Side-chain substitutions in a minibinder against a MarR family regulator

The target was a MarR family winged helix-turn-helix transcriptional regulator from Brevibacterium: MPHGDQMYPEFFRLVRRMQQRHAQLWAAGDIPITRVQFVALRTLVGKPGIEPVELARLLEIDKATLAGVLSRLEATGNIRREVVPSDRRRRLLFVTDAGRKLVADFEPVTIEINRRLFAPVSESQMRELLRLISYVADEGSE

The starting design was a 65-residue minibinder: SVQFVMDLIRGLKKIFVNDQFVDILVELYKLTKNKELRRFIYNRLRDFNENGARKAEELIKEYGL

The predicted pose of the binder on its target:
Amino acid sequence: MPHGDQMYPEFFRLVRRMQQRHAQLWAAGDIPITRVQFVALRTLVGKPGIEPVELARLLEIDKATLAGVLSRLEATGNIRREVVPSDRRRRLLFVTDAGRKLVADFEPVTIEINRRLFAPVSESQMRELLRLISYVADEGSE
Amino acid sequence: SVQFVMDLIRGLKKIFVNDQFVDILVELYKLTKNKELRRFIYNRLRDFNENGARKAEELIKEYGL
Repeated sequence: MPHGDQMYPEFFRLVRRMQQRHAQLWAAGDIPITRVQFVALRTLVGKPGIEPVELARLLEIDKATLAGVLSRLEATGNIRREVVPSDRRRRLLFVTDAGRKLVADFEPVTIEINRRLFAPVSESQMRELLRLISYVADEGSE
Repeated sequence: SVQFVMDLIRGLKKIFVNDQFVDILVELYKLTKNKELRRFIYNRLRDFNENGARKAEELIKEYGL
């Protein structure tokens, strides 16, 4: 444990506070779907016709969580599923016109959320933060 | 450790749901000497979107894996 037990746990607590602030800004942005639903939808815009197992892999979430995400997106008309003709247990995922419009309409809002979250941090300060993070990854590389 | 940074990147993905994540990963790739982290970043850029995949190939060509 570098510098005793306090430094790394405190750092991750700060990251979680940033995630909480992000969630607050998301709610204030009036985006009609959750963050995970948005990321799933946007991913499908770029990768039409993939199966749920591949989407779960790309999003790094478990299968049960994804099932709920897909059910909600389908129920609100943002995606559709097509049965694989040769294997009716398999489903291919596609975004509807409504889903594509939702991503296009709200992606700028997601960018503004991040601008607000990092408003007190200049570009040079962000670059220095990333440099310091790289040193943690490069330990023993002096 | 490199695992600490990989975990941080997973957390940042929850905040940066757009091409700002691509920008962060590209910068980290350039800054790190750690090959495991570079491979981790490459894979995530490739899988993120078309822009990320394009950036991943550019990084390997210019900086190596």

The site was largely helical. It offered nonpolar surface around target Phe12, Leu130, Ile133 and Val136, more around Trp26, Phe38 and Val39, and charged groups including Arg42, Arg57, Glu60 and Asp138. Every structure and effect described here was predicted, and none comes from a binding measurement. Each variant was compared with its parent, the best design up to that point.

Variant 1 combined V2I, L31R and N34K, and was expected to hurt badly. In the parent, binder Val2 lay against target Ala137, Leu31 rested on target Leu130 and Arg131, and Asn34 hydrogen-bonded to target Ala137 and Asp138. The variant could not be placed reliably, so its contacts were unknown. An arginine beside target Arg131 might have been repelled, but no single substitution could be blamed.

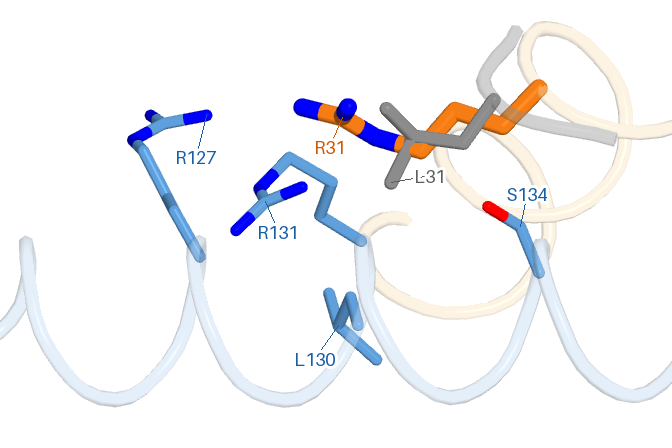
L31R near target Leu130 and Arg131, with the old side chain gray, the new one orange and target residues blue. These views use one predicted model apiece and draw its polar contacts as dashes; the text goes by what most predictions agree on, which may be fewer bonds.

Variant 2 carried K33H and F48Y, and the predicted effect was positive. Binder residue 33 kept its backbone hydrogen bond to target Asp138. Tyr48 lay against target Arg42 as Phe48 had, and added a hydrogen bond to it. A hydroxyl suits a ring beside arginine and may explain the gain, although contacts also shifted elsewhere: binder Arg46, for example, was no longer close to the like charge of target Arg57. Both substitutions were carried forward.

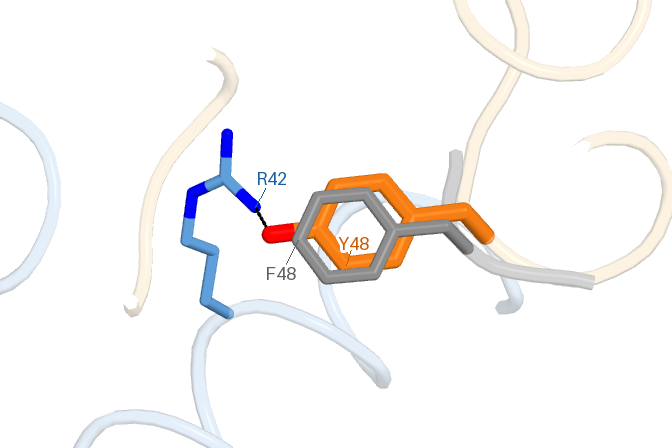
F48Y beside target Arg42.

With F4Y and K14R, variant 3 was predicted to destabilize the complex severely, and no dependable model emerged. Binder Phe4 had sat among target Tyr8, Phe11, Phe12 and Val136, while Lys14 leaned on target Arg35. Burying a hydroxyl in such nonpolar surroundings can be costly, though the arginine could also have been responsible.

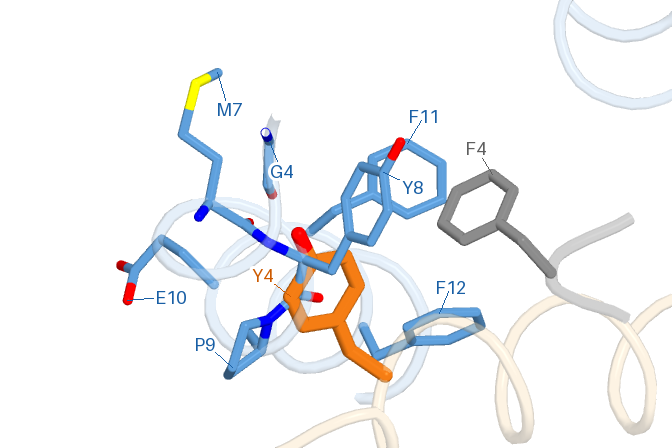
F4Y, overlaid on the parent's pose, with target Tyr8, Phe11 and Phe12.

L28V and R44P, in variant 4, were predicted to be very harmful. Binder Leu28 had touched target Leu130, and Arg44 had formed a salt bridge with target Glu60. The new arrangement was uncertain, but valine has a shorter reach, and proline both removes the charge and tends to disrupt a helix, here the binder's third.

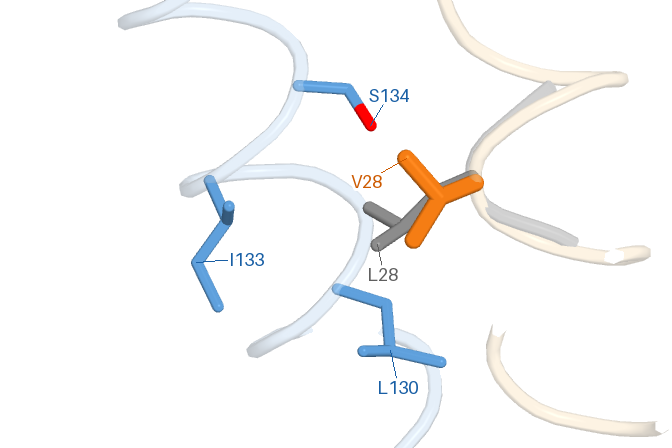
L28V near target Leu130, Ile133 and Ser134.

Variant 5 paired L37H with R44Y and was expected to hurt greatly, yielding no trustworthy pose. Binder Leu37 had only grazed target Ala137, so its contacts explained little. Tyrosine, like proline, could not replace the salt bridge from binder Arg44 to target Glu60, a possible common cause.

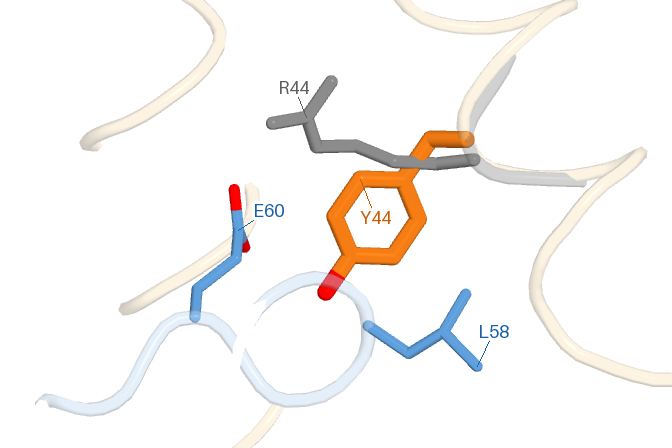
R44Y, overlaid on the parent's pose, with target Leu58 and Glu60.

For V17G and L31K, in variant 6, the predicted effect was strongly negative. From the loop after the binder's first helix, Val17 had nestled among target Trp26, Arg35, Phe38, Val39 and Thr110. Glycine would leave that space empty and loosen the loop, while Lys31 would bring positive charge toward target Arg131. Without a reliable structure, both explanations remained inferences.

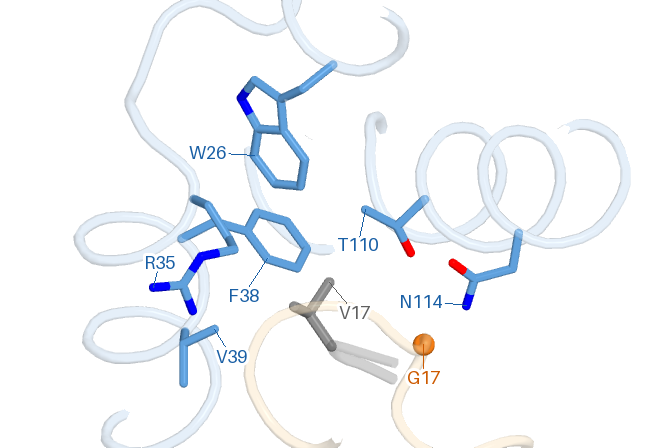
V17G, overlaid on the parent's pose, with target Trp26, Phe38, Val39 and Thr110.

Variant 7 introduced R10K and N18D, which were predicted to be highly destabilizing and left the binding mode unresolved. Binder Arg10 had paired with target Glu60, and Asn18 had hydrogen-bonded to target Thr110 while touching Glu107 and Ile111. Lysine preserves the charge, whereas aspartate adds a negative one near Glu107, making it the likelier suspect.

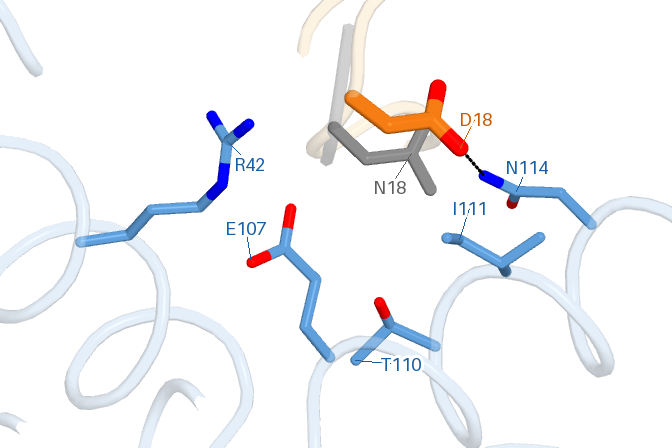
N18D near target Arg42, Glu107, Thr110 and Ile111.

N34F and L37E made up variant 8, and a large negative effect was predicted, with no credible placement. Phenylalanine could not supply the side-chain hydrogen bond from binder Asn34 to the backbone of target Ala137. Glutamate at binder position 37 might also have been unwelcome near target Asp138.

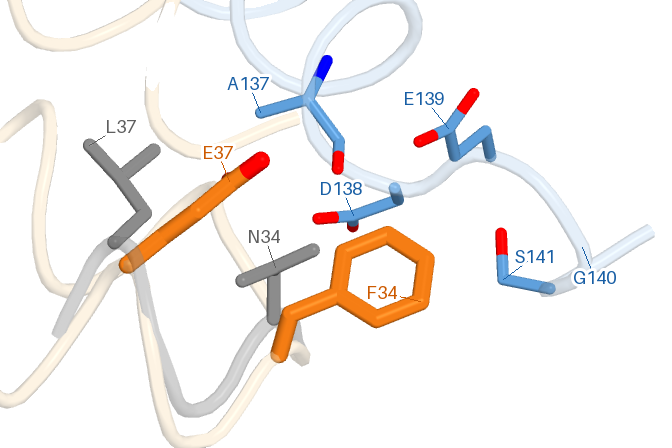
N34F and L37E, overlaid on the parent's pose, with target Ala137, Asp138 and Glu139.

Variant 9, with F4L, Q20I and E27S, was expected to hurt severely. It gave up the ring of binder Phe4 in the target's aromatic cluster, the amide of Gln20 that bonded to target Asn114, and the length of Glu27, which had reached target Leu130. Any of these could have mattered, and the model was too uncertain to say which.

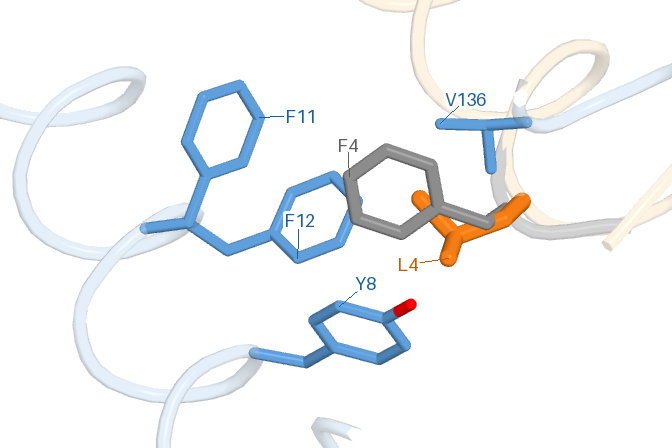
F4L, overlaid on the parent's pose, with target Tyr8, Phe11, Phe12 and Val136.

Together, F16K, N18E and N34H in variant 10 were predicted to be very harmful, and no convincing complex formed. Binder Phe16 had lain against target Asn114 and Phe118, a contact poorly suited to a charged lysine. Glu18 would put an acid near target Glu107, and His34 might not reproduce the asparagine's hydrogen bonding.

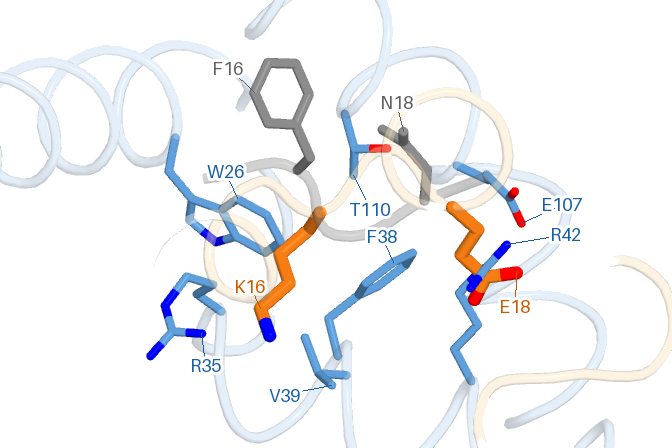
N18E and F16K, overlaid on the parent's pose, with target Trp26, Arg42, Glu107 and Thr110.

Variant 11 brought V2S, K14Y and N34D, and was predicted to stabilize the complex. Binder Lys14 had rested on target Arg35, a residue of like charge. Tyr14 instead covered target Val36 and Val39 and hydrogen-bonded to the backbone of Leu59, using both its ring and its hydroxyl. Binder Ser2 settled against target Ala137, while Asp34 lost the bond to that residue, kept the one to Asp138 and touched Ser141. The tyrosine was the most plausible source of the gain, though it was not tested alone. All three substitutions passed into the new parent.

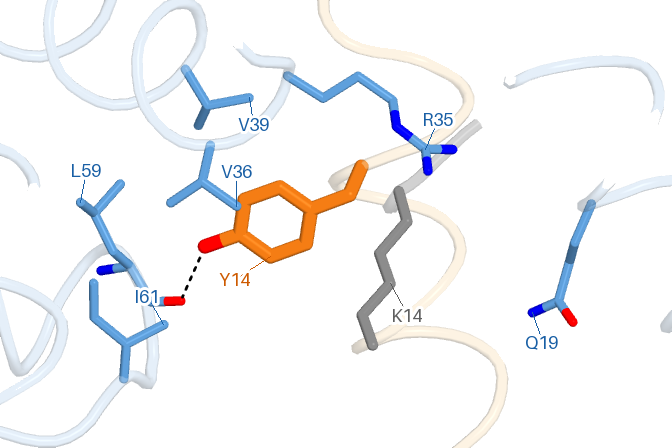
K14Y among target Arg35, Val36, Val39 and Leu59.

H33K and D34N, in variant 12, restored two starting residues and were expected to help. Binder residue 33 bonded to target Asp138 through the backbone as before, while Asn34 recovered the hydrogen bond to the backbone of target Ala137. An amide can donate to a carbonyl oxygen, which aspartate normally cannot, and the pair also made this loop more positive beside an acidic stretch of the target. Either could have contributed. This variant became the parent.

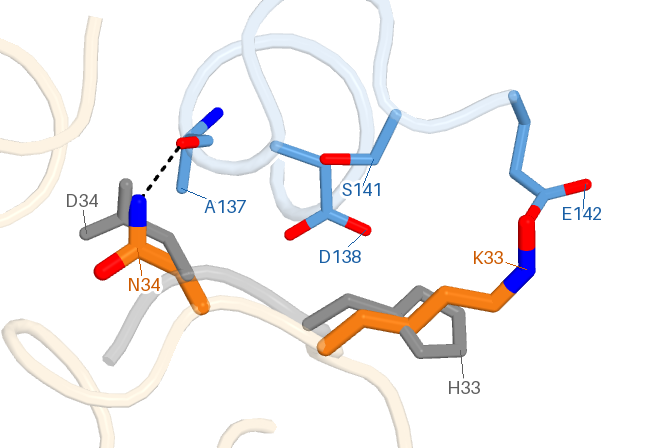
D34N and H33K near target Ala137, Asp138 and Glu142.

Variant 13 carried K33Y and N34L, and its predicted effect was negative. Binder Tyr33 retained the backbone bond to target Asp138, but Leu34 merely lay against target Ala137 and Asp138, without the asparagine's hydrogen bonds. Binder Val5 also lost touch with target Val136. Nonpolar contact was apparently a poor exchange here, although losing the lysine's charge may have counted too.

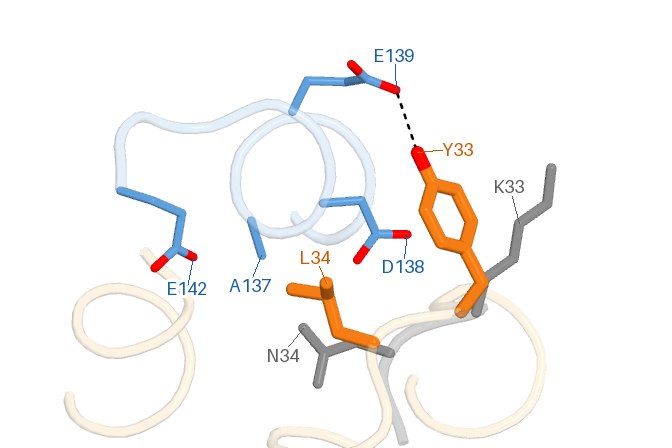
N34L and K33Y near target Ala137, Asp138 and Glu139.

In variant 14, N18D, L31N and K33G were predicted to destabilize the complex greatly. Binder Asp18 gained a salt bridge with target Arg42, but lost the bond to Thr110 and sat near the like charge of Glu107. Binder Asn31 still touched target Arg131 but no longer Leu130, and Gly33 kept the backbone bond. Binder Phe16 and Val17 also slipped off target Asn114 and Trp26, respectively. The new salt bridge seemingly could not offset these losses.

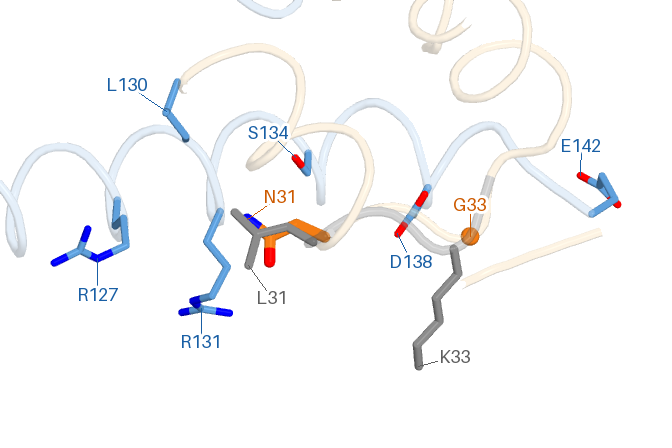
L31N and K33G near target Leu130, Arg131 and Asp138.

Variant 15 combined L31I with D47T and was expected to hurt badly, with no reliable pose. Binder Asp47 had formed a salt bridge with target Arg57 and contacted target Lys47 and Leu58. Threonine removes that charge, and both new residues branch close to the backbone, which suits helices less well. Isoleucine might also fit target Leu130 differently.

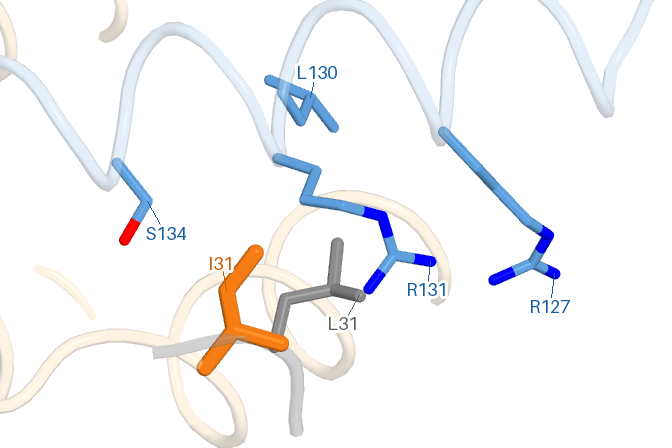
L31I near target Leu130 and Arg131.

S1T, L28F and N34A, in variant 16, were predicted to be strongly harmful. Binder Thr1 kept the backbone bond to target Val136, and Phe28 reached target Ile133 as well as Leu130. Ala34, however, only brushed target Asp138 and Ser141, and binder Val5 lost its contact with target Val136. The missing hydrogen bonds at position 34 may have outweighed the added contact, or the larger ring may have fitted poorly.

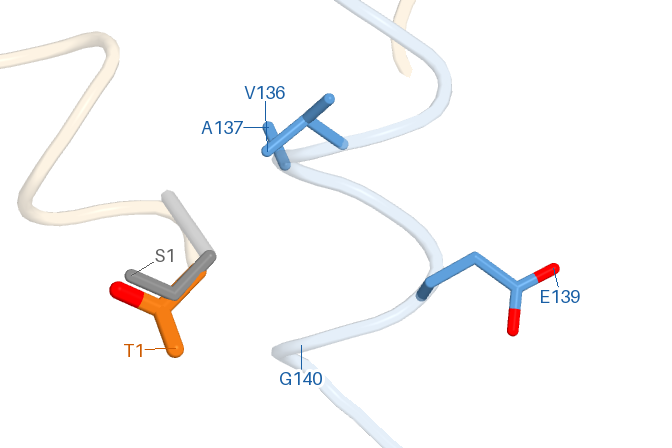
S1T near target Val136 and Ala137.

The best design overall was variant 12, which differed from the start by V2S, K14Y and F48Y. It had a confidently modelled interface and was predicted to be far better than the starting design: SSQFVMDLIRGLKYIFVNDQFVDILVELYKLTKNKELRRFIYNRLRDYNENGARKAEELIKEYGL

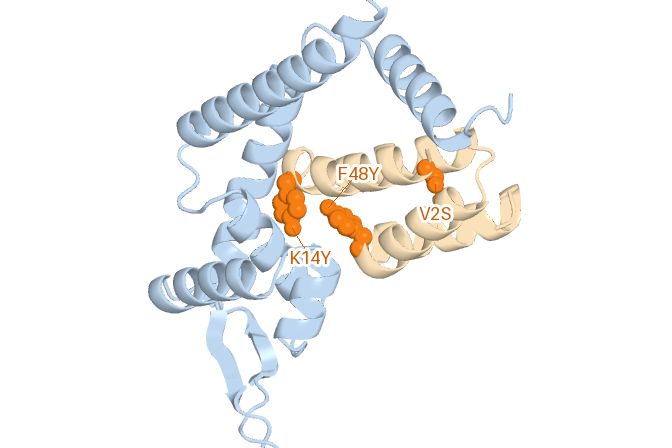
The final complex, with the target pale blue, the binder pale orange and side chains that differ from the start as orange spheres.

Because substitutions always came in groups, the preferences at individual positions remain inferences. The predictions favored nonpolar side chains at the binder's packing positions: Phe4, Val5 and Leu8 against target Phe12, Ile133 and Val136; Phe16 against Phe118; Val17 among Trp26, Phe38 and Val39; and Leu28 and Leu31 on Leu130. They favored tyrosine at binder positions 14 and 48, where it could hydrogen-bond to the target's Leu59 backbone and Arg42, respectively.

Among polar residues, the predictions favored neutral amides at binder positions 18 and 34, facing target Thr110 and Ala137. They also favored keeping binder Arg10, Lys13 and Arg44 opposite target Glu60, and binder Asp47 opposite target Arg57. They disfavored variants with an acid at position 18, a charged or polar residue at 31, a nonpolar residue at 34, a truncated Val17, or a substitution that removed the charge at 44 or 47.